The nanobody covered a helical face of the Chromobacterium surface-adhesin protein E-like domain-containing protein, where hydrophobic side chains lay beside charged ones, and its CDR3 loop reached aromatic residues on a neighbouring strand. All structures and binding effects described here were computed, and only experiments could confirm them.

Target sequence: MLRVIAFVLALFVSSAHASSWDFTYFNPDQGALFIDSDSIAETPEGTVKFWALCAPRFERGKPVEAYAYRQSLYEVHCKQRLLAMPLTVRFDVDGASSEQAFEEAQMEDIQPDTQEDFLWTYICKPQQRPEMAVAMRQGIQIFLLEQRRYVRELLAFQHGKGR

Starting nanobody: QVQLQESGGGLVQAGGSLRLSCTTSGFTSSNLPASWFRQAPGEEREFVGAISSDGGDTDYADSVKGRFTISRDNAKNTFYLQMNSLKTEDTAVYYCAKLDGRLFLRTPIGTLYWGQGTQVTVSS

This is the structural model for those sequences.
């Protein structure tokens, strides 16, 4: 059930919608977070599904992960403050993607001041959403291309310095 | 003051080629990521392609992949769109754009600056 649903959702969402990425949060140590506002959909069970894009976080100026950015499918229960991430797609510095589906992804409690908390706030408290700059919406593909270049440069510096 | 100026638009027959140029001035750095967009009448502005600040990475919309090539000459503050195998569906106003932001200060927020546009008309 979950495996089939996750594959079907990933295929249809990836191929079927035009992205409308809204900037929601930036933290120098956690990175940038965008939500695809066109992907927001209520389920019959009363939860909300949506896609988000996360640029990787840095620790002390170094990338924590080996990919340039990720796009993840989330499901949130607004009233109970629960969230699951059944699917994530990671993009490397060359733009190649790898998909990971979590067959038994569980709704888990949202901790304060986490990425999940900012996602929950954006989805469940629409009156608190910041106005997004139109330029970032139209510039997202430019930003992601430069993000790949930037992460590649950091990884090359890390390998040279790590010798 | 930031300026972007497109040139090279015009009328071309289907199957033909055209090269657009975007000359820029007034930016804080010559090495900023850049892009081409297009807008057909009655439609939203559409992403065509982008090039990284150093020119090492490019990306294209599926509709133009394999036919269009973006390149840049940072010494001349100019970037280009080479359009080959043109189709009538490529008829649009083409806009160049640069993202001037603080990407290396770990902020994704920047200002996207646009040119005035140049008309490309592909006749059958």
């Amino acid at each position: 059930m979950l495996r089939v649903i996750a594959f079907v959702l990933a295929l249809f969402v990836s191929s079927a919608h035009a992205s409308s990425w809204d900037f929601t949060y930036f933290n120098p140590d956690q990175g940038a977070l965008f939500i695809d506002s066109d992907s927001i959909a209520e389920t019959p069970e009363g939860t909300v599904k949506f896609w988000a894009l996360c640029a990787p976080r840095f620790e002390r100026g170094k990338p924590v992960e080996a990919y340039a950015y990720r796009q993840s499918l989330y499901e949130v229960h607004c009233k109970q403050r629960l969230l699951a991430m059944p699917l994530t797609v990671r993009f490397d510095v060359d733009g190649a993607s790898s998909e990971q589906a979590f067959e038994e992804a569980q709704m888990e409690d949202i901790q304060p001041d986490t990425q999940e908390d900012f996602l929950w706030t954006y989805i469940c408290k629409p009156q608190q959403r910041p106005e997004m700059a139109v330029a970032m919406r139209q510039g997202i593909q430019i930003f992601l291309l430069e993000q790949r270049r930037y992460v590649r440069e950091l990884l090359a510096f890390q390998h040279g310095k790590g010798r | 003051q930031v300026q972007l100026q497109e040139s090279g638009g015009g009328l071309v027959q289907a199957g033909g080629s055209l090269r657009l140029s975007c000359t820029t001035s007034g930016f804080t750095s010559s090495n900023l990521p850049a892009s081409w967009f297009r807008q057909a009448p009655g439609e939203e502005r559409e992403f065509v392609g982008a090039i990284s600040s150093d020119g090492g990475d490019t990306d294209y919309a599926d509709s133009v992949k394999g036919r269009f090539t973006i390149s840049r000459d940072n010494a001349k503050n100019t970037f280009y769109l080479q359009m080959n195998s043109l189709k009538t569906e490529d008829t649009a106003v083409y806009y160049c754009a640069k993202l001037d932001g603080r990407l290396f200060l770990r902020t994704p927020i920047g200002t996207l600056y646009w040119g005035q546009g140049t008309q490309v008309t592909v006749s059958s």

Numbering is sequential along each chain and follows no antibody scheme. All mutations were in the binder.

## Candidate 1

In p.Thr107Ser/p.Pro108Gly, CDR3 lost a threonine that grazed target Phe26 and a proline that rested on Phe23 and Phe26. The result was a better predicted binder, and both mutations were kept. The new residues only brushed target Phe23, so added loop flexibility is a likelier explanation than direct contact.

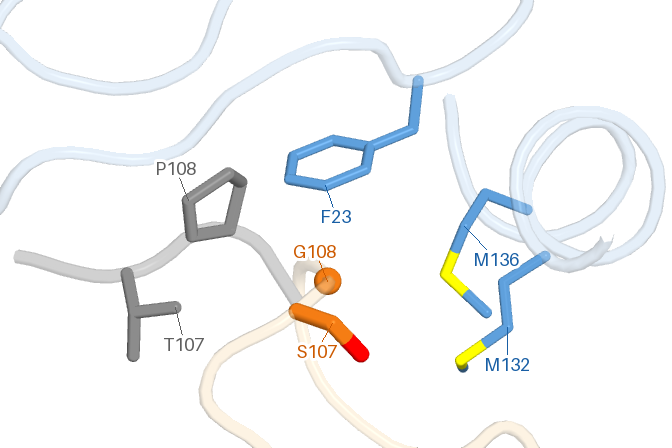
Mutations p.Thr107Ser/p.Pro108Gly, with old side chains (gray) overlaid on the new pose (orange) near target Phe23, Met132 and Met136 (blue). Dashes in these pictures mark polar contacts in a single prediction; some don't hold up in repeat predictions, and the text doesn't count them.

## Candidate 2

Mutation p.Ala50Val enlarged a CDR2 alanine lying against target Ile142. It gave a far poorer predicted binder than the best design so far. Valine reached Ile142 and Leu145, but binder Ser52 lost target Arg149 and binder Leu99 lost Phe143. Branching close to the backbone may have disturbed the surrounding fit.

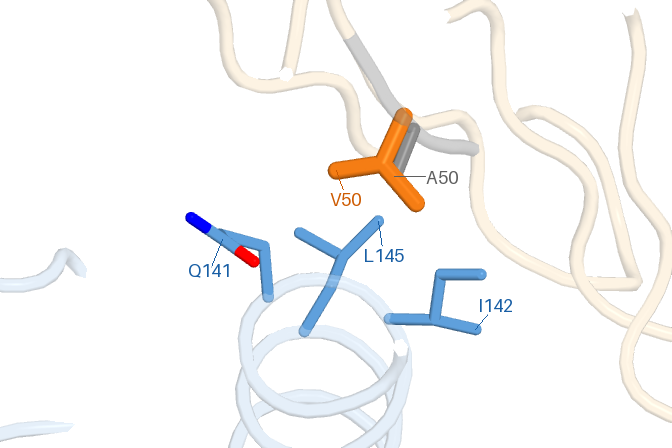
Mutation p.Ala50Val beside target Gln141, Ile142 and Leu145.

## Candidate 3

The CDR3 pair p.Arg106Phe/p.Leu112Gln replaced an arginine skimming target Phe26 and a leucine packed against Gln138. This was a far poorer predicted binder, with no reliable placement on the target. Lost leucine packing may have contributed, although neither mutation was tested alone.

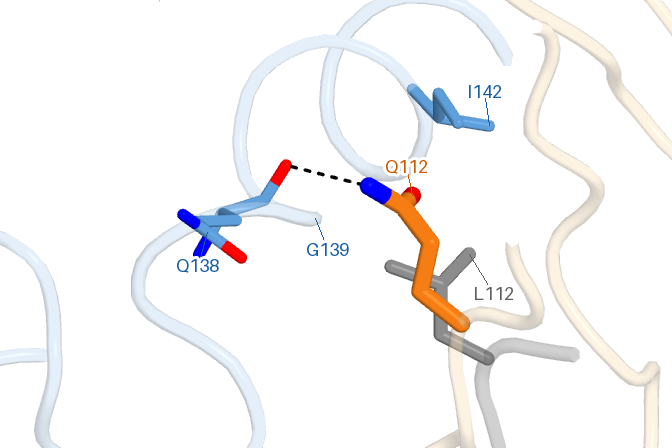
Mutation p.Leu112Gln with target Gln138, Gly139 and Ile142.

## Candidate 4

Before p.Pro33Val/p.Thr58Ile, the CDR1 proline sat against target Ile142 and Glu146, while the CDR2 threonine hardly met Leu145. The candidate was a much poorer predicted binder. Its pose was uncertain, leaving the loss of proline's rigidity as only one possible cause.

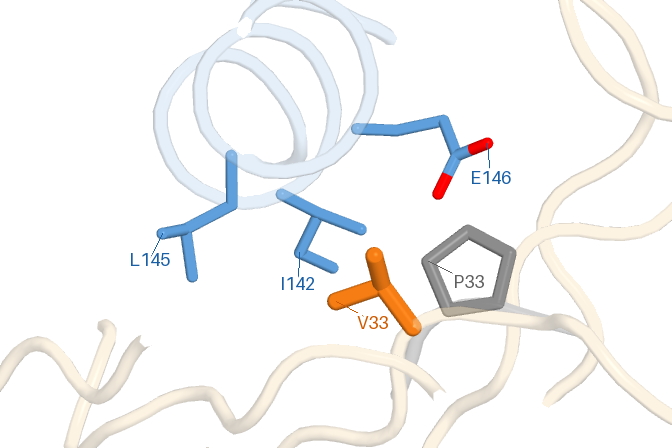
Mutation p.Pro33Val with target Ile142, Leu145 and Glu146.

## Candidate 5

In CDR2, p.Ala50Tyr/p.Asp59Glu changed the alanine on target Ile142 and an aspartate at the edge of Leu145. Predicted binding was about the same, and the pair was not kept. Tyrosine packed against target Ile142, Leu145 and Glu146 and hydrogen-bonded to the last, while glutamate formed a salt bridge with Arg148. The pose shifted, however, and binder Ser53 lost its hydrogen bonds to Glu146, perhaps cancelling the gains.

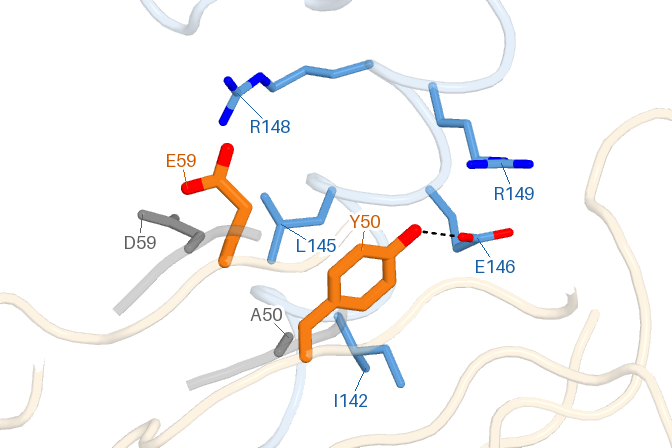
Mutations p.Ala50Tyr/p.Asp59Glu with target Ile142, Leu145, Glu146 and Arg148.

## Candidate 6

Mutation p.Leu99Glu put an acid where a CDR3 leucine had met target Ile142 and Phe143. A far poorer predicted binder resulted, and no dependable pose emerged. Burying a charge against these hydrophobic residues was probably too costly.

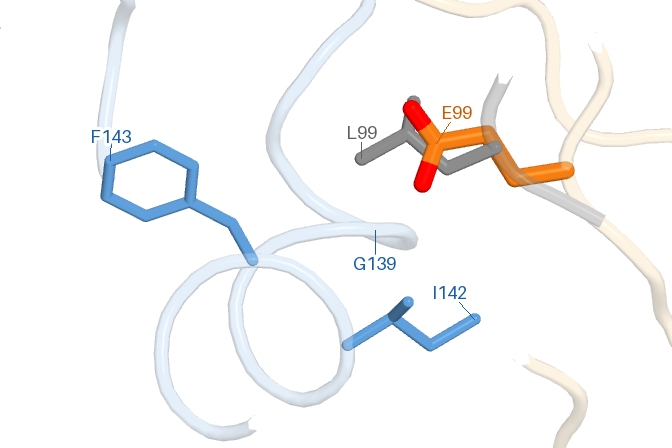
Mutation p.Leu99Glu with target Gly139, Ile142 and Phe143.

## Candidate 7

The pair p.Ser53Arg/p.Ser107Asp replaced one serine hydrogen-bonded to target Glu146 and Arg149 and another just touching Phe23. It made a poorer predicted binder. Arginine formed a salt bridge with Glu146 but lay against the positive Arg149, and aspartate grazed target Phe26. Repulsion may explain why the pose shifted and binder Ser52, Asp54 and Leu99 lost contacts, though the aspartate could have contributed.

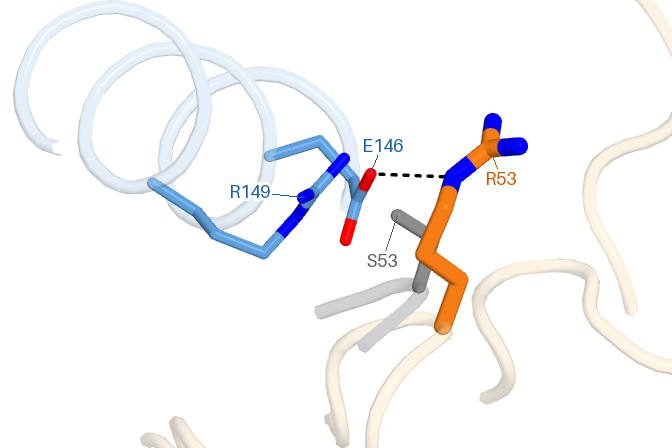
Mutation p.Ser53Arg beside target Glu146 and Arg149.

## Candidate 8

In CDR3, p.Leu105Trp/p.Gly110Pro altered a leucine without a consistent target partner and a glycine that brushed target Met136. This candidate was a better predicted binder and became the best design so far. Tryptophan settled against target Phe143, and proline against Phe23 and Met136. Together they probably buried more hydrophobic surface, and proline may also have steadied the loop.

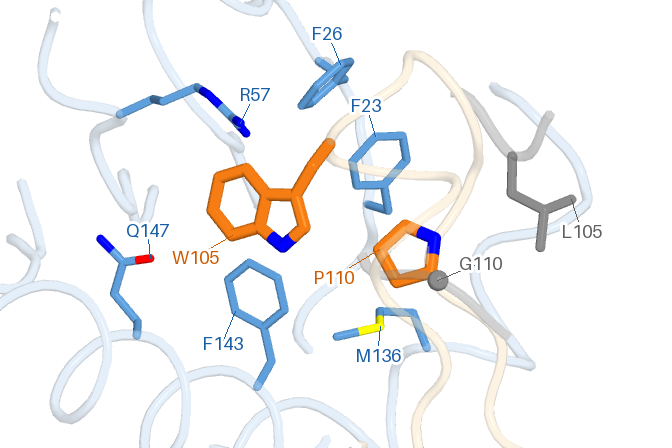
Mutations p.Leu105Trp/p.Gly110Pro, old binder overlaid on the new pose, with target Phe23, Phe26, Met136 and Phe143.

## Candidate 9

Mutation p.Gly101Ile added a side chain at a CDR3 position that had made no lasting contact. It produced a better predicted binder and was carried forward. Isoleucine packed against target Phe143 and Glu146, and binder Pro110 gained Ala135. The side chain apparently filled unused space along the helix.

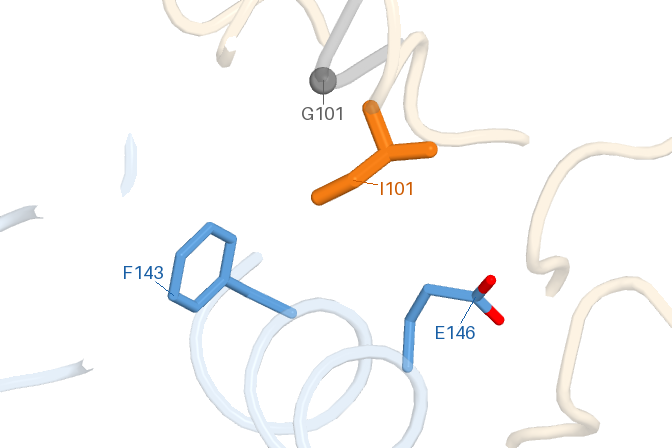
Mutation p.Gly101Ile beside target Phe143 and Glu146.

## Candidate 10

With p.Asp57Leu, CDR2 gave up an aspartate that touched target Leu145 and formed a salt bridge with Arg152. The candidate was a comparable predicted binder and was set aside. Leucine lay along target Leu145, Arg148, Arg149 and Arg152, suggesting that broader packing could replace the charge pair.

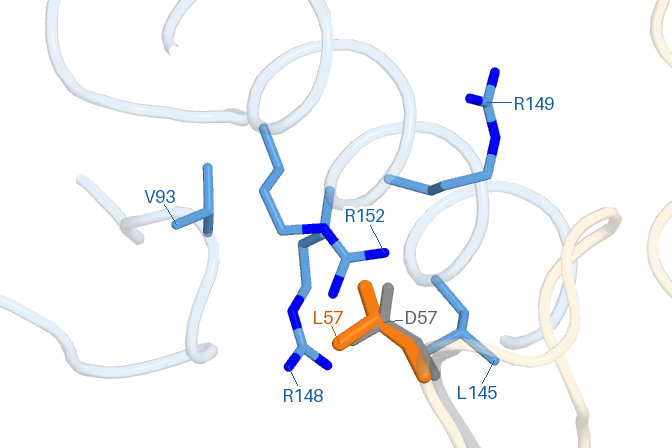
Mutation p.Asp57Leu with target Leu145, Arg148, Arg149 and Arg152.

## Candidate 11

Mutation p.Ala50Met lengthened the side chain facing target Ile142. The outcome was a poorer predicted binder. Methionine touched target Gln141 and Leu145 as well as Ile142, so the contacts alone did not explain the decline.

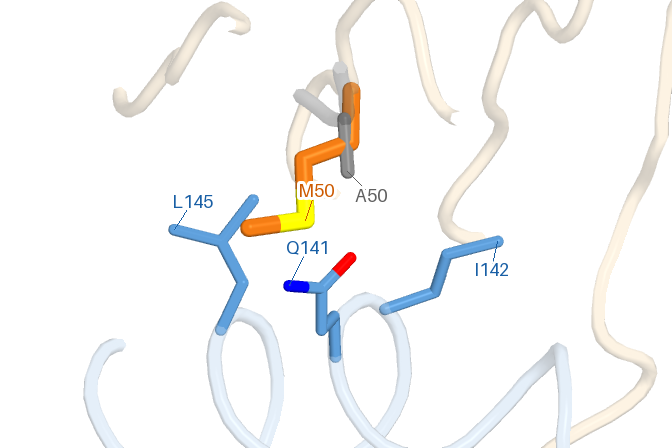
Mutation p.Ala50Met beside target Gln141, Ile142 and Leu145.

## Candidate 12

The pair p.Ala50Asn/p.Trp105Lys replaced that same alanine and the tryptophan, which by now contacted target Phe26, Gly31, Ala32, Arg57 and Phe143. It was a far poorer predicted binder. Asparagine stayed on target Ile142, but lysine found no stable partner and binder Ile101 lost Phe143. Both lost aromatic packing and a polar amide against Ile142 may have mattered.

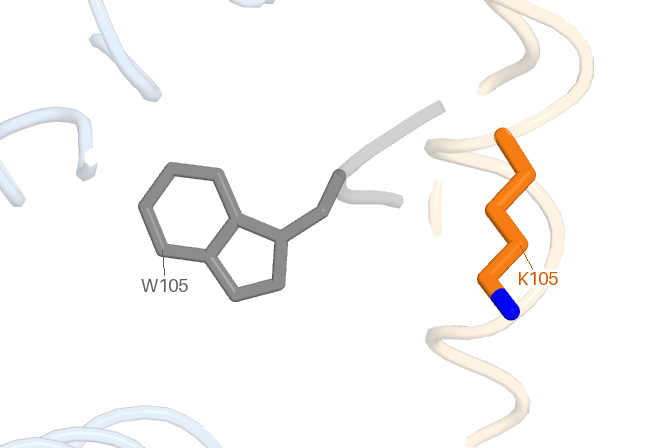
Mutation p.Trp105Lys, with the old binder overlaid on the new pose.

## Candidate 13

In p.Trp105Leu/p.Pro110Leu, leucines replaced the broadly packed tryptophan and the proline lying on target Phe23, Met132, Ala135 and Met136. This gave a poorer predicted binder. Binder Leu105 kept only target Phe26 and Arg57, and binder Leu110 only Met136, suggesting that the rings had matched this surface more closely.

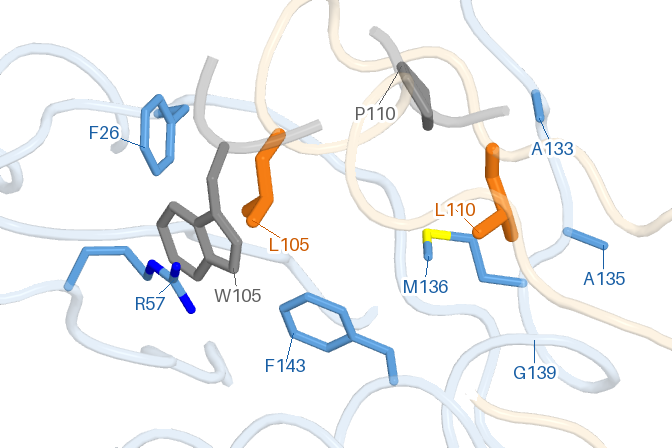
Mutations p.Trp105Leu/p.Pro110Leu with target Phe26, Arg57, Ala135, Met136 and Phe143.

## Candidate 14

Mutations p.Ala34Tyr/p.Ile101Phe changed a CDR1 alanine grazing target Ile142 and the isoleucine on Phe143 and Glu146. The candidate was a poorer predicted binder. Tyrosine still scarcely met Ile142, while phenylalanine contacted target Phe26 and Phe143. Binder Phe104 and Trp105 both lost contacts, possibly through crowding among the rings.

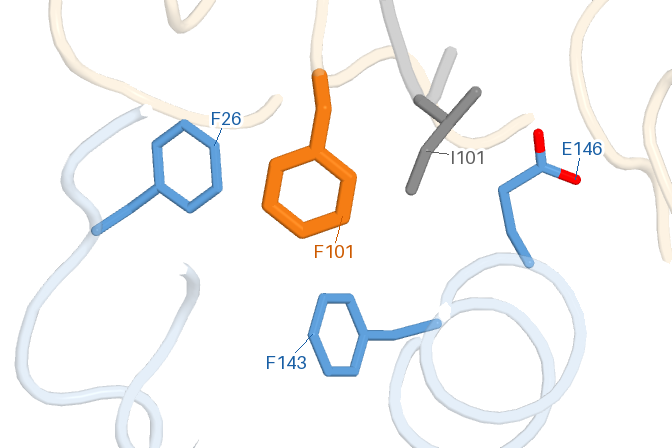
Mutation p.Ile101Phe with target Phe26, Phe143 and Glu146.

## Candidate 15

The combination p.Asp57Met/p.Trp105Thr exchanged the aspartate paired with target Arg152 and the tryptophan spanning Phe26 and Phe143. A much poorer predicted binder followed. In a shifted pose, methionine touched only target Leu145 and threonine skimmed Pro28. Because leucine had been tolerated at binder position 57, losing tryptophan was the likelier cause.

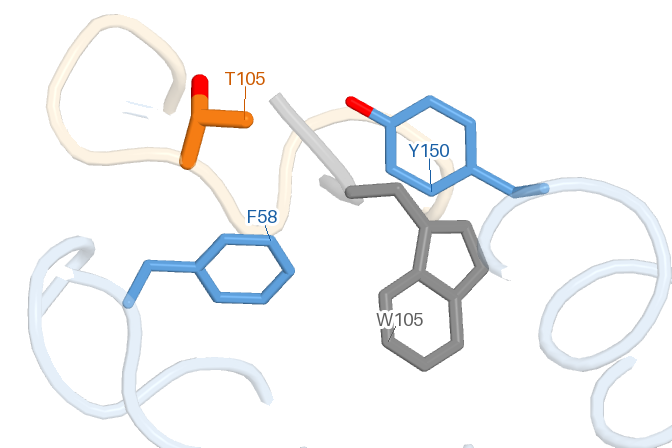
Mutation p.Trp105Thr, old binder overlaid on the new pose, with target Phe58 and Tyr150.

## Candidate 16

Mutation p.Ser107Phe enlarged a CDR3 serine that now lightly touched target Phe26. Predicted binding was essentially unchanged, and serine stayed. Although binder Phe104 gained target Met136, the new ring itself only grazed Phe26, as might be expected at the interface rim.

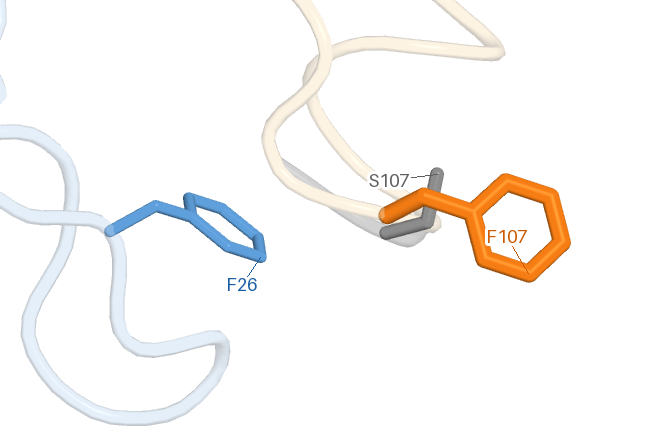
Mutation p.Ser107Phe beside target Phe26.

## Candidate 17

In CDR2, p.Ser52Phe replaced a serine resting against target Arg149. This was a far poorer predicted binder. Phenylalanine contacted target Leu145, Glu146 and Arg149, and salt bridges formed nearby. However, binder Ser53 lost its backbone hydrogen bond to Glu146, binder Asp57 left Leu145, and binder Asp54 approached the like-charged target Glu153. The ring probably distorted a closely fitted loop.

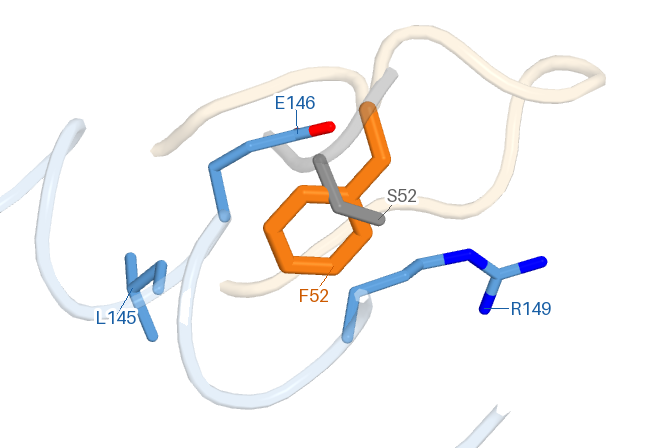
Mutation p.Ser52Phe with target Leu145, Glu146 and Arg149.

## Candidate 18

The pair p.Ser35Val/p.Trp105Tyr changed a CDR1 serine on target Ile142 and the tryptophan bridging the target's strands and helix. It yielded a far poorer predicted binder. Valine retained Ile142, but tyrosine held only target Arg57. The smaller ring perhaps could not span the patch, although valine may have shared responsibility.

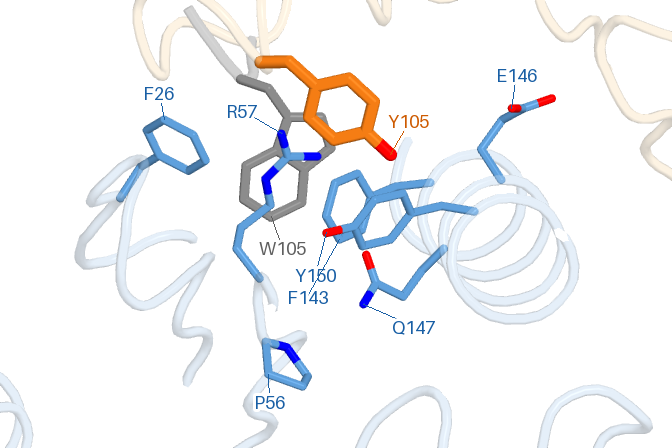
Mutation p.Trp105Tyr with target Phe26, Arg57 and Phe143.

## The resulting interface

Candidate 9, carrying p.Gly101Ile/p.Leu105Trp/p.Thr107Ser/p.Pro108Gly/p.Gly110Pro, was the best overall. It was a far better predicted binder than the start, with a confidently modelled interface.

Final sequence: QVQLQESGGGLVQAGGSLRLSCTTSGFTSSNLPASWFRQAPGEEREFVGAISSDGGDTDYADSVKGRFTISRDNAKNTFYLQMNSLKTEDTAVYYCAKLDIRLFWRSGIPTLYWGQGTQVTVSS

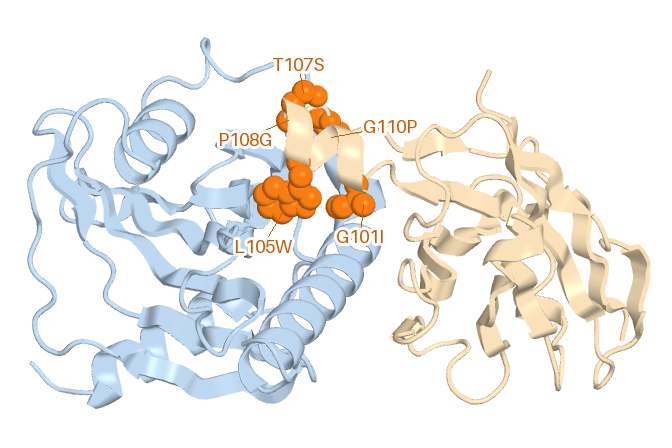
The whole final complex, with the target pale blue, the binder pale orange and side chains differing from the start as orange spheres.

The predictions favored a hydrophobic CDR3 over target Phe23, Phe26, Met136 and Phe143, with aliphatic residues at binder positions 99 and 101, phenylalanine at 104, tryptophan at 105 and proline at 110. Binder Pro33, Ser35 and Ala50 covered target Ile142, while binder Phe37, Leu112 and Trp114 met Gln138. Beside target Glu146 and Arg149, small residues were favored at binder positions 52 and 53, the latter supplying hydrogen bonds. Binder positions 57 and 107 tolerated larger hydrophobic residues without benefit.

The predictions argued against an acid at binder position 99, valine or methionine at 50 and a bulky ring at 52. On the less direct evidence of paired mutations, they also favored avoiding arginine at 53 and keeping tryptophan at 105.